# Tuning an antibody Fv against an ArsR family regulator

The target is a DNA-binding transcriptional regulator of the ArsR family, from Actinomycetes: MGTVASLDGCADPAAHPEKVRLATENAPGAEELSRVSAIFKLLGDPTRTRLLYALLEAGELCVCDLAAATGTAEATVSQSLRMLRASAVVSGRREGRNVFYRLSDSHVRLLLDVTREHITHHAAAEPQPGAAR

The starting binder is an antibody Fv: VH: EVHLVESGGGLVQPGRSLRLSCAASGFTFSDYDMHWVRQAPGKGLEWVSDITPKSKYIGYADSVKGRFTVSRDNAKNSLYLQMNSLRGEDTAIYYCAKAQTDPERIEDPYMDVWGQGTTVTVSS VL: DIQMTQSPILLSASVGDRVTITCRASQSIVDSVNWYQQRTNGSPRLLIYAASKLHSGVPSRFSGSGSGTDFTLTINSLQPDDEADYYCQQEYHSKEVTFGAGTRLEIK

The predicted pose of the binder on its target:
């Protein structure tokens, strides 16, 4: 292998140095990666996901309506929505003693739609050889 | 400076009526929820009522429902409490209070400014 | 209604002490607890909102903690001017506002 000593600390010469450099040069910074990872951790909870899809369908809901729609205790819904709002996944408006929540922007909506589309596409694309079950 | 000044308290007989006022200054009164809170002699604080900026939502404590009416006149920067069918247990200092919210914690409002109070005594 | 059970009713302590006052909600209210101070012949004054957030102008020796049903107000390094009544208050969304019965703090 033509060896250019890698300054990135790799002990073995890379098989495709140009691809490695492209990936390195376009990599997100540590702060960006941390923020992206935190969003996916936040979305990785079934209770929070259930709330998000209820908001996607209905647009805007208060805590009691979300609790009814998802079968989730109000305190759990309220705590989940506060977390989602603090992370800018949902936004809220206060009207008197009620807070109404919605998905924060079209990017969150797109993410939820694409995720559901992906799951449906993969399920439909798995053939079953000869199985009648 | 944000100021709230209650007035209209006094001595009244049971079954009579009294109207309290709260004059607001130093803030845009029409932007904020307002509260009435009372304190009987030697007792703790008891929430009485709240009202939204445009009076769309109004709340009352069970102890005063049907007898008390909160209102506001945003042109006069004034909050009112009409107290009908007064009882001895309505004897208290009545405070008005301004609601506030932290934009980063909209679920958790608080009463950031209180008036000095006006005393209502209901006695035969 | 959400009941707020506050304890102790009376607390006696010395200047420099660390004191705690507790408040228990009859149901989970997440972080929707505020703490107020009321000195003798004075109006209530906000100390803490959202269970743990210090209101502007309040000394840092005051702190709040808790979530769900159990909440605590802590005063570190007690000062003479801290002699007062203290109230917790819930403002959980869509419920009536309620206060605890109060704690009287006396400085000996």
């Amino acid at each position: 292998m033509g060896t250019v000593a890698s300054l990135d600390g790799c002990a073995d010469p890379a098989a495709h140095p140009e691809k490695v450099r492209l990936a390195t040069e376009n990599a997100p910074g540590a702060e960006e990666l941390s923020r992206v990872s935190a969003i996916f951790k936040l979305l990785g909870d079934p209770t929070r996901t259930r709330l998000l899809y209820a908001l996607l369908e209905a647009g805007e809901l208060c805590v009691c309506d979300l609790a009814a729609a998802t079968g989730t205790a109000e305190a759990t819904v309220s705590q989940s929505l506060r977390m989602l709002r603090a992370s800018a996944v949902v936004s809220g408006r206060r009207e008197g003693r009620n807070v109404f929540y919605r998905l924060s922007d079209s990017h969150v909506r797109l993410l939820l739609d694409v995720t559901r589309e992906h799951i449906t596409h993969h399920a439909a694309a798995e053939p079953q050889p000869g199985a009648a079950r | 400076e944000v100021h709230l000044v209650e007035s209209g308290g006094g001595l009244v007989q049971p079954g009579r009526s009294l109207r309290l006022s709260c004059a607001a200054s130093g803030f845009t009164f029409s932007d904020y929820d307002m509260h009435w809170v009372r304190q009987a002699p030697g007792k703790g604080l008891e929430w009485v009522s709240d009202i939204t900026p445009k009076s769309k939502y109004i709340g009352y404590a069970d102890s005063v429902k049907g007898r008390f009416t909160v209102s506001r006149d945003n042109a006069k920067n004034s909050l009112y409490l009409q107290m009908n069918s007064l009882r001895g247990e309505d004897t208290a200092i009545y405070y008005c209070a301004k609601a506030q919210t932290d934009p980063e914690r909209i679920e958790d409002p608080y009463m950031d400014v209180w008036g000095q109070g006006t005393t209502v005594t209901v006695s035969s | 209604d959400i009941q707020m059970t506050q304890s102790p009713i009376l607390l006696s302590a010395s200047v420099g002490d660390r004191v705690t006052i507790t408040c228990r909600a009859s149901q989970s209210i997440v972080d929707s607890v505020n703490w107020y101070q009321q000195r003798t012949n004075g109006s209530p004054r906000l100390l803490i909102y959202a269970a743990s957030k210090l209101h502007s102008g309040v000394p840092s020796r005051f702190s709040g903690s808790g979530s769900g049903t159990d909440f605590t107000l802590t005063i570190n390094s007690l000062q003479p001017d801290d002699e007062a009544d203290y109230y917790c208050q819930q403002e959980y969304h869509s419920k009536e506002v309620t206060f605890g019965a109060g704690t009287r703090l006396e400085i000996k």

The site combines helical residues, including E74, A75, S78, R82 and R85, with two strands and their connecting loop, running from G92 to Y101. It is rich in arginine, which offers both a charged tip to pair with and a long stem to pack against.

Binder residues carry H: or L: for the heavy or light chain, and target residues have no prefix. Numbering is sequential along each chain, with no antibody scheme. Every structure and binding verdict here comes from computation rather than experiment. Each candidate is built on the best design so far, called the template.

## 1. H:D50E, H:I58F, H:E104I and L:Y92N

What these four swaps do, basically, is sharply reduce predicted binding. In the template, H:D50 forms a salt bridge with R97 and H:E104 has a backbone hydrogen bond to R85. L:Y92 only grazes E74, A75 and S78, and H:I58 has no consistent contact.

The candidate cannot be placed reliably on the target, so its contacts offer no explanation. Lengthening the acid at H:50 might disturb the salt bridge, but any of the swaps could be responsible. The starting design remains the template.

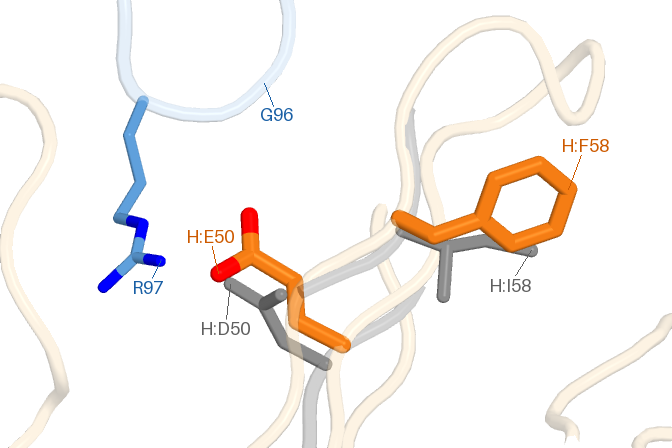
H:D50E and H:I58F near G96 and R97, with old side chains in gray, new ones in orange and target residues in blue. Each close-up shows one of several predicted models, with close polar atoms joined by dashes; the text goes by what most predictions agree on, which may be fewer bonds.

## 2. H:I106P and H:P109W

The predicted interface with H:I106P and H:P109W is better than the template's. Both sit in CDR-H3. Proline at H:106 keeps the isoleucine's packing against R85, G92, R93 and V99, along with the backbone hydrogen bond to R94. Tryptophan at H:109 still lies against R94 and also reaches R97. Nearby, H:W47 and H:D50 gain packing with R97, and H:T101 with R94.

Proline may steady the loop while the indole covers the arginines, though their contributions can't be separated here. Both swaps carry forward.

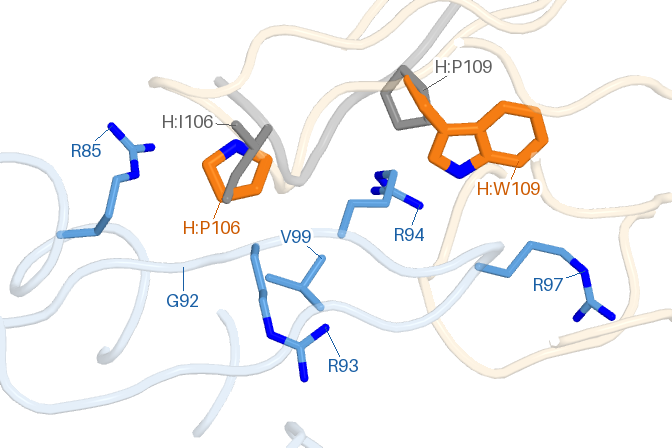
H:I106P and H:P109W with R85, G92, R93, R94, R97 and V99.

## 3. H:K56G

If the binder is given H:K56G, it is expected to bind about as well as before. Removing this CDR-H2 side chain eliminates a salt bridge with E95, and the one between H:D108 and R82 disappears too. Exposed ion pairs often add little because water competes for both charges, which may be the case here. The template keeps its lysine.

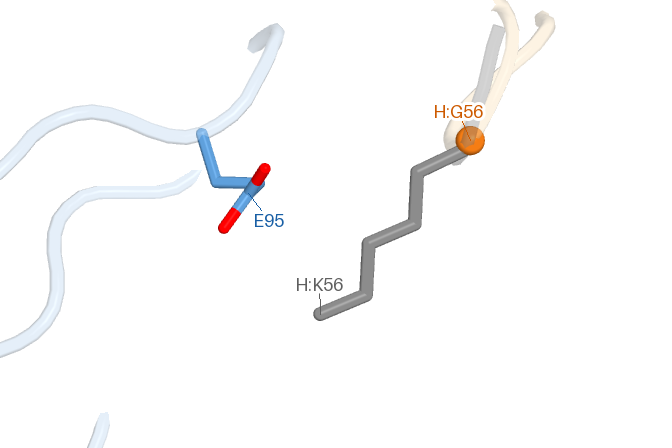
H:K56G beside E95.

## 4. H:Y57W

Grafting H:Y57W onto the template leaves its modelled grip essentially unchanged. Tyrosine and tryptophan at this CDR-H2 position both rest against E95 and hydrogen bond to it, so the larger ring apparently finds nothing extra to do. The swap is not kept.

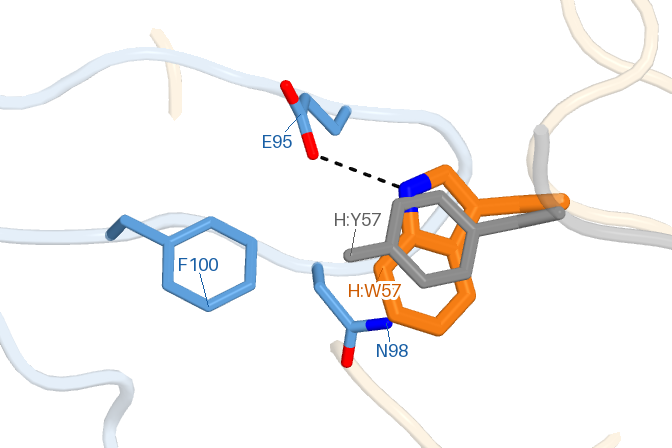
H:Y57W with E95, N98 and F100.

## 5. H:D33A and H:E107D

Once H:D33A and H:E107D are made, the binder is predicted to grip far more loosely. In the template, H:D33 in CDR-H1 merely brushes G96. H:E107 in CDR-H3 is much busier: it packs against R82 and Y101, pairs with the charge of R85, hydrogen bonds to Y101 and has a backbone hydrogen bond to R94.

No dependable binding arrangement emerges for the candidate. Aspartate keeps the charge but is one methylene shorter, so lost reach is a reasonable suspicion, although H:D33A may also matter. Neither swap is kept.

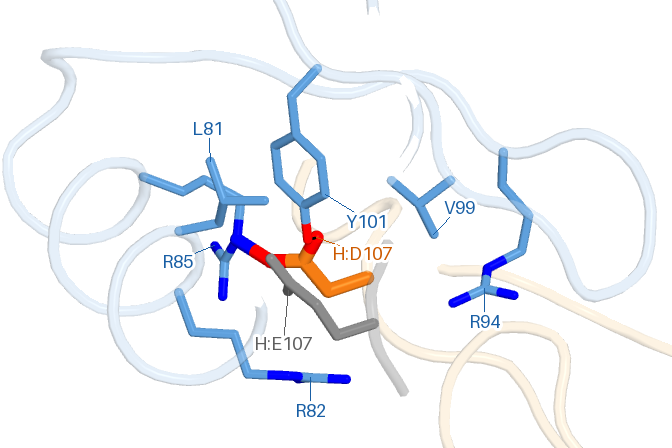
H:E107D among L81, R82, R85, R94, V99 and Y101.

## 6. H:G59S and H:P106I

The variant with H:G59S and H:P106I looks, in the model, like a worse binder than the template. Serine in CDR-H2 adds a hydrogen bond to R97, and the restored isoleucine touches the same residues as proline. However, H:W47 and H:D50 stop packing against R97, even as L:V97 gains contact with it and H:E107 packs against R85.

Serine may shift R97, or the loop may miss proline's rigidity. Either way, a new hydrogen bond doesn't guarantee a gain, and the template stands.

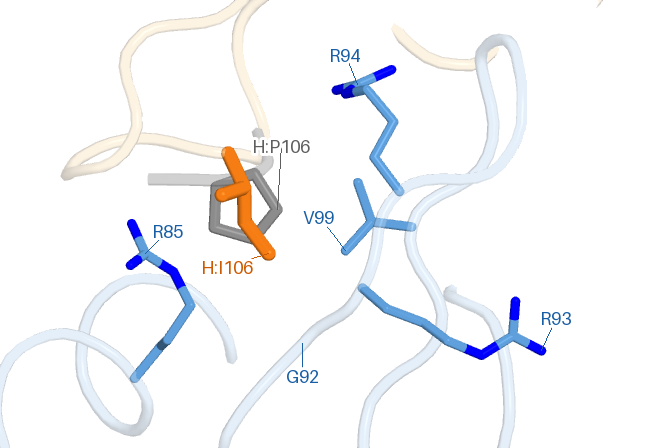
H:P106I against R85, G92, R93, R94 and V99.

## 7. L:Y92F

What L:Y92F does is boost predicted binding. In the template, this CDR-L3 tyrosine hydrogen bonds to the backbone of E74 and A75 and leans on S78. Phenylalanine gives up that bonding and packs against all three. Its neighbors gain hydrogen bonds, L:H93 to E74 and L:S94 to N98. H:E107 takes over from H:R105 in packing against R85, while the H:D108 salt bridge with R82 is lost.

Since this is a lone swap, the gain traces to removing the hydroxyl, which plausibly lets the ring settle more snugly on the helix. This becomes the template.

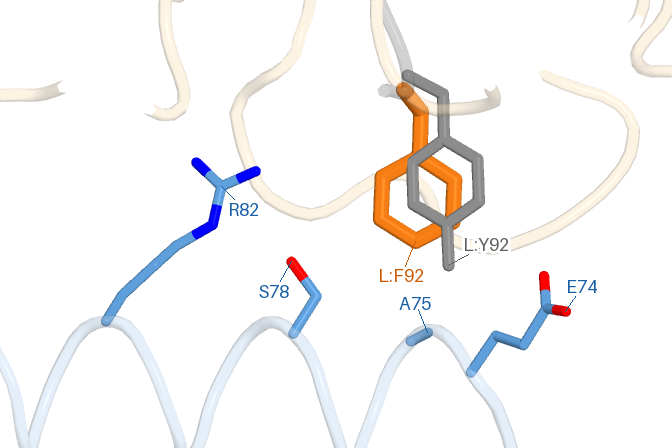
L:Y92F with E74, A75, S78 and R82.

## 8. H:D33N, H:Y57F, H:E104D and L:V30I

With these four swaps, the computed interface comes out worse than the template's. Locally they seem harmless: H:N33 packs against G96, H:F57 stays on E95, and H:D104 keeps the backbone bond to R85. In CDR-L1, L:I30 adds A75 and S78 to the valine's contacts with Q79 and R82.

The losses are in CDR-L3, where the newly gained hydrogen bonds to E74 and N98 vanish. The bulkier isoleucine might nudge that loop, but no single swap can be blamed. All four are dropped.

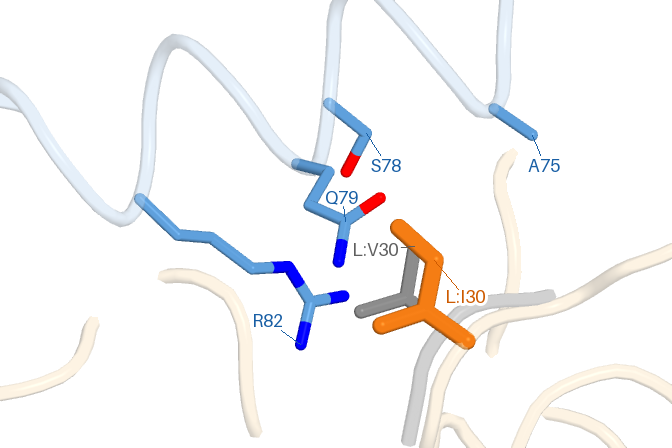
L:V30I with A75, S78, Q79 and R82.

## 9. H:W109M

Give the binder H:W109M and the prediction is that it binds much the same. Methionine keeps the packing on R94 but lets go of R97. L:E91 gains a salt bridge with R94, while L:H93 loses its hydrogen bond to E74. These changes may cancel out, or covering R94 may be this position's main job. The template is unchanged.

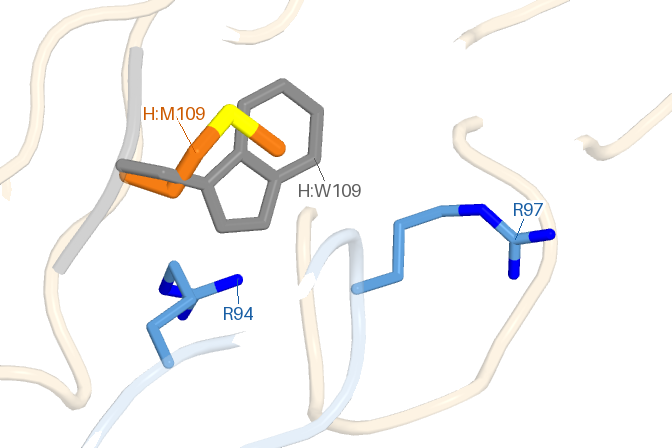
H:W109M beside R94 and R97.

## 10. H:D108Y, H:W109M, L:S32N and L:H93V

Grafting this set onto the template improves its predicted grip. H:D108 has only glancing contact with R82 and R94, whereas tyrosine there hydrogen bonds to R82. L:V93 trades the histidine's contacts with E74 for nonpolar packing against V63 and V99. L:N32 preserves the serine's hydrogen bond to R82, and H:M109 again covers only R94. H:W47 loses its packing on R97, but H:R105 no longer sits close to the like charges of R82 and R85.

Methionine was neutral alone, so the gain probably involves the other swaps, through hydrophobic contact, longer reach or reduced repulsion. All four carry forward.

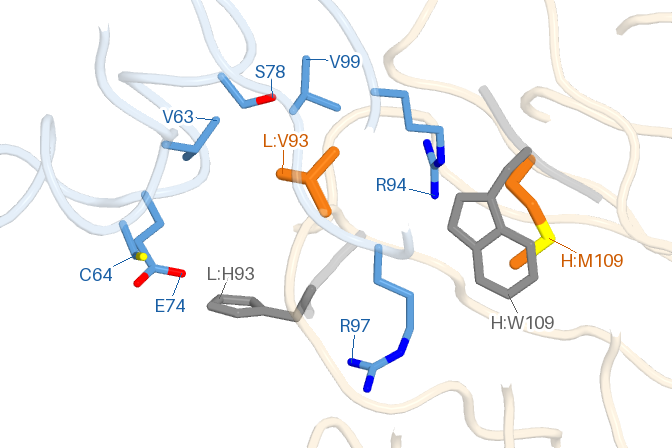
L:H93V and H:W109M with V63, E74, R94, R97 and V99.

## 11. H:E107Q, L:D31E, L:F92G and L:E96K

Once these swaps are in, the binder is expected to hold the target far more loosely. H:Q107 has a backbone hydrogen bond to R94 but lacks the glutamate's R85 salt bridge, Y101 hydrogen bond and packing. Glycine at L:92 gives up the ring's contact with E74, A75 and S78. Elsewhere, R97 loses packing from H:D50 and a backbone hydrogen bond from L:S94.

L:E31 still pairs with R82, and L:96 remains on the fringe of R97, so H:107 and L:92 are the likelier sources of the drop. The template stays.

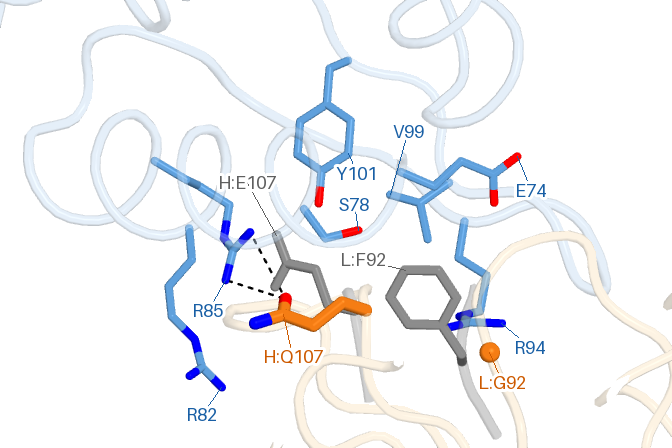
H:E107Q and L:F92G with E74, S78, R82, R85, R94 and Y101.

## 12. H:P106Y and L:V30T

As modelled, the H:P106Y and L:V30T variant looks like a weaker binder than the template. Tyrosine retains most of proline's contacts and adds a hydrogen bond to the G92 backbone, but loses R93. Threonine stays against A75 and Q79 and replaces packing on R82 with a hydrogen bond. H:Y108 gains packing on R82, while H:E107 no longer packs against Y101.

A large ring at H:106 may unsettle the adjacent glutamate, though the threonine could share the blame. Neither is kept.

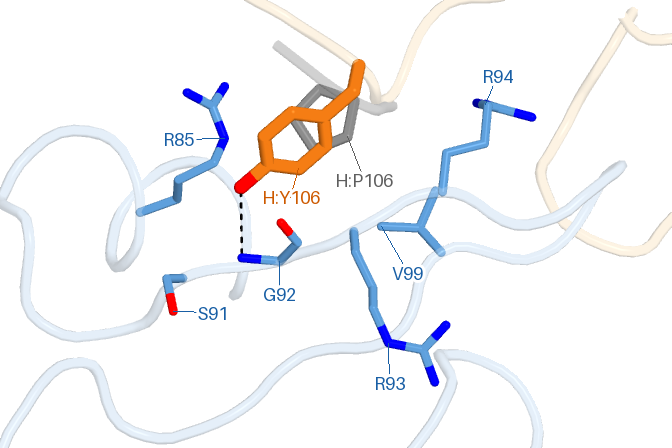
H:P106Y with R85, S91, G92, R93, R94 and V99.

## 13. H:P106E, L:D31Q, L:F92Y and L:S94W

Basically, this combination cuts predicted binding by a large margin. In the template, H:P106 sits against the strands, L:D31 forms a salt bridge with R82, L:F92 lies on the helix, and L:S94 hydrogen bonds to R97 and N98.

The model finds no convincing placement, so the cause is uncertain. The swaps remove a charge partner for R82, restore the hydroxyl whose removal helped in candidate 7, replace a rigid proline with an acid, and add bulk where the two backbones meet. None carries forward.

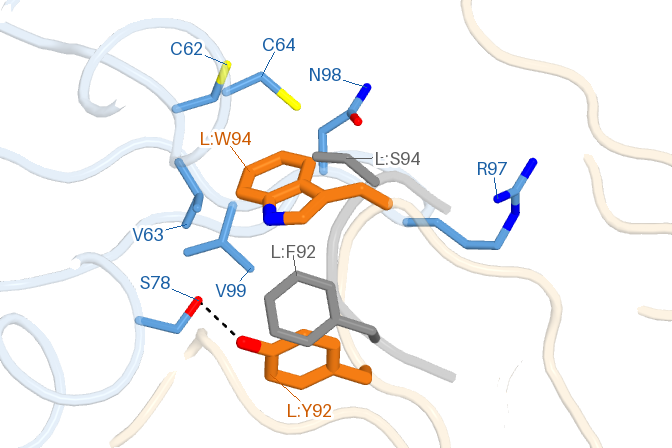
L:S94W and L:F92Y with V63, S78, R97, N98 and V99.

## 14. H:E107Y

For H:E107Y, the predicted interface is worse than the template's. Tyrosine still packs against R82 but gives up the glutamate's interactions with R85 and Y101. H:Y108 also loses its hydrogen bond to R82, although H:W47 regains contact with R97. A neutral ring seems a poor substitute for a carboxylate that engages both an arginine and a tyrosine. Glutamate stays.

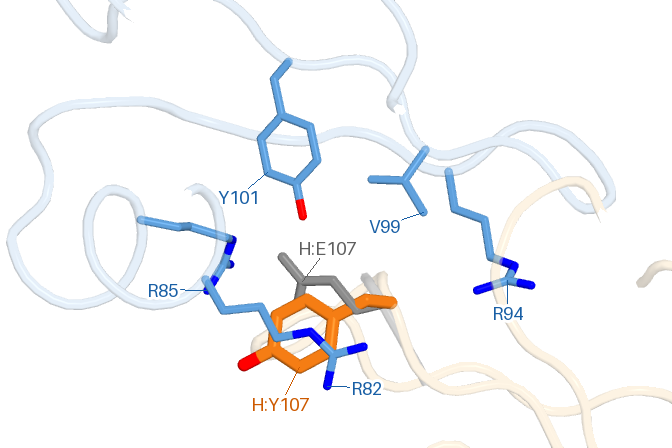
H:E107Y among R82, R85, R94, V99 and Y101.

## 15. H:E107F

If the binder is given H:E107F, it is predicted to bind far worse. Like tyrosine, phenylalanine keeps only the packing on R82 and costs H:Y108 its hydrogen bond. This time H:P106 also loses contact with V99. A wholly nonpolar ring may suit these charged surroundings even less than tyrosine does, though the contacts only partly explain the gap. The swap is discarded.

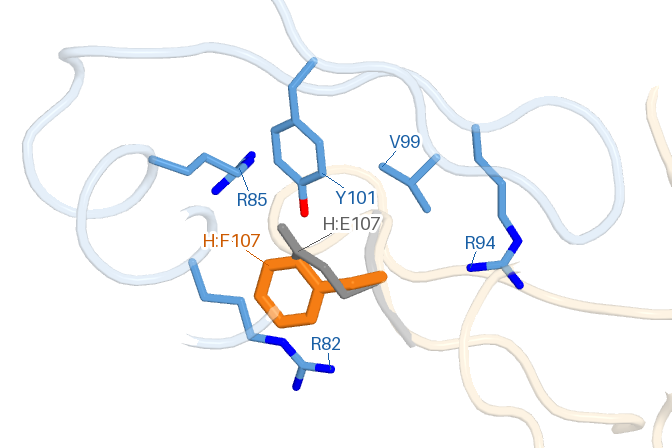
H:E107F among R82, R85, R94, V99 and Y101.

## The final design and what the target wants

The best design is candidate 10: VH: EVHLVESGGGLVQPGRSLRLSCAASGFTFSDYDMHWVRQAPGKGLEWVSDITPKSKYIGYADSVKGRFTVSRDNAKNSLYLQMNSLRGEDTAIYYCAKAQTDPERPEYMYMDVWGQGTTVTVSS VL: DIQMTQSPILLSASVGDRVTITCRASQSIVDNVNWYQQRTNGSPRLLIYAASKLHSGVPSRFSGSGSGTDFTLTINSLQPDDEADYYCQQEFVSKEVTFGAGTRLEIK

It differs from the start by H:I106P, H:D108Y, H:P109M, L:S32N, L:Y92F and L:H93V. Its predicted binding is far better, and its interface is modelled with confidence.

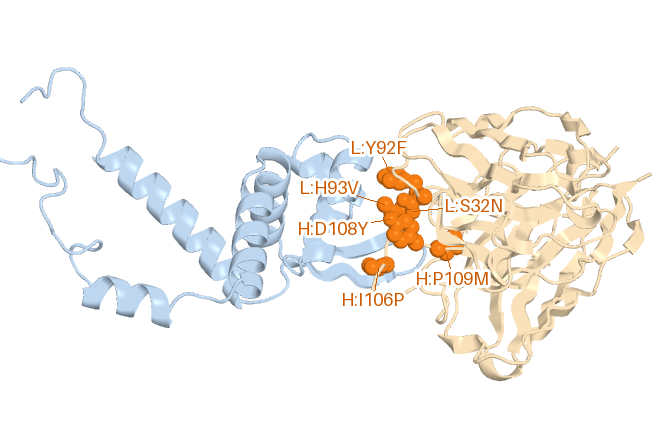
The whole final complex, with the target in pale blue, the binder in pale orange and side chains that differ from the start as orange spheres.

The predictions favor glutamate at H:107, engaging R85 and Y101, and phenylalanine at L:92, lying on E74, A75 and S78. Single swaps support both choices. On the weaker evidence of combined swaps, they also favor proline at H:106 against the strands, a small hydrophobic residue at L:93 facing V63 and V99, and tyrosine at H:108 reaching R82.

Around that core, the favored design meets R82 with an acid at L:31 and a hydrogen bond partner at L:32. It holds R97 through the acid at H:50 and backbone hydrogen bonds involving L:S94 and L:K95. There is latitude at H:109, where methionine or tryptophan covers R94, at H:57, which accepts tyrosine or tryptophan, and at H:56, whose salt bridge appears dispensable.

The predictions argue most directly against tyrosine or phenylalanine at H:107. Shortening or neutralizing that glutamate, removing the ring at L:92, replacing H:P106 and adding bulk at L:94 also look risky, though each appears only alongside other swaps.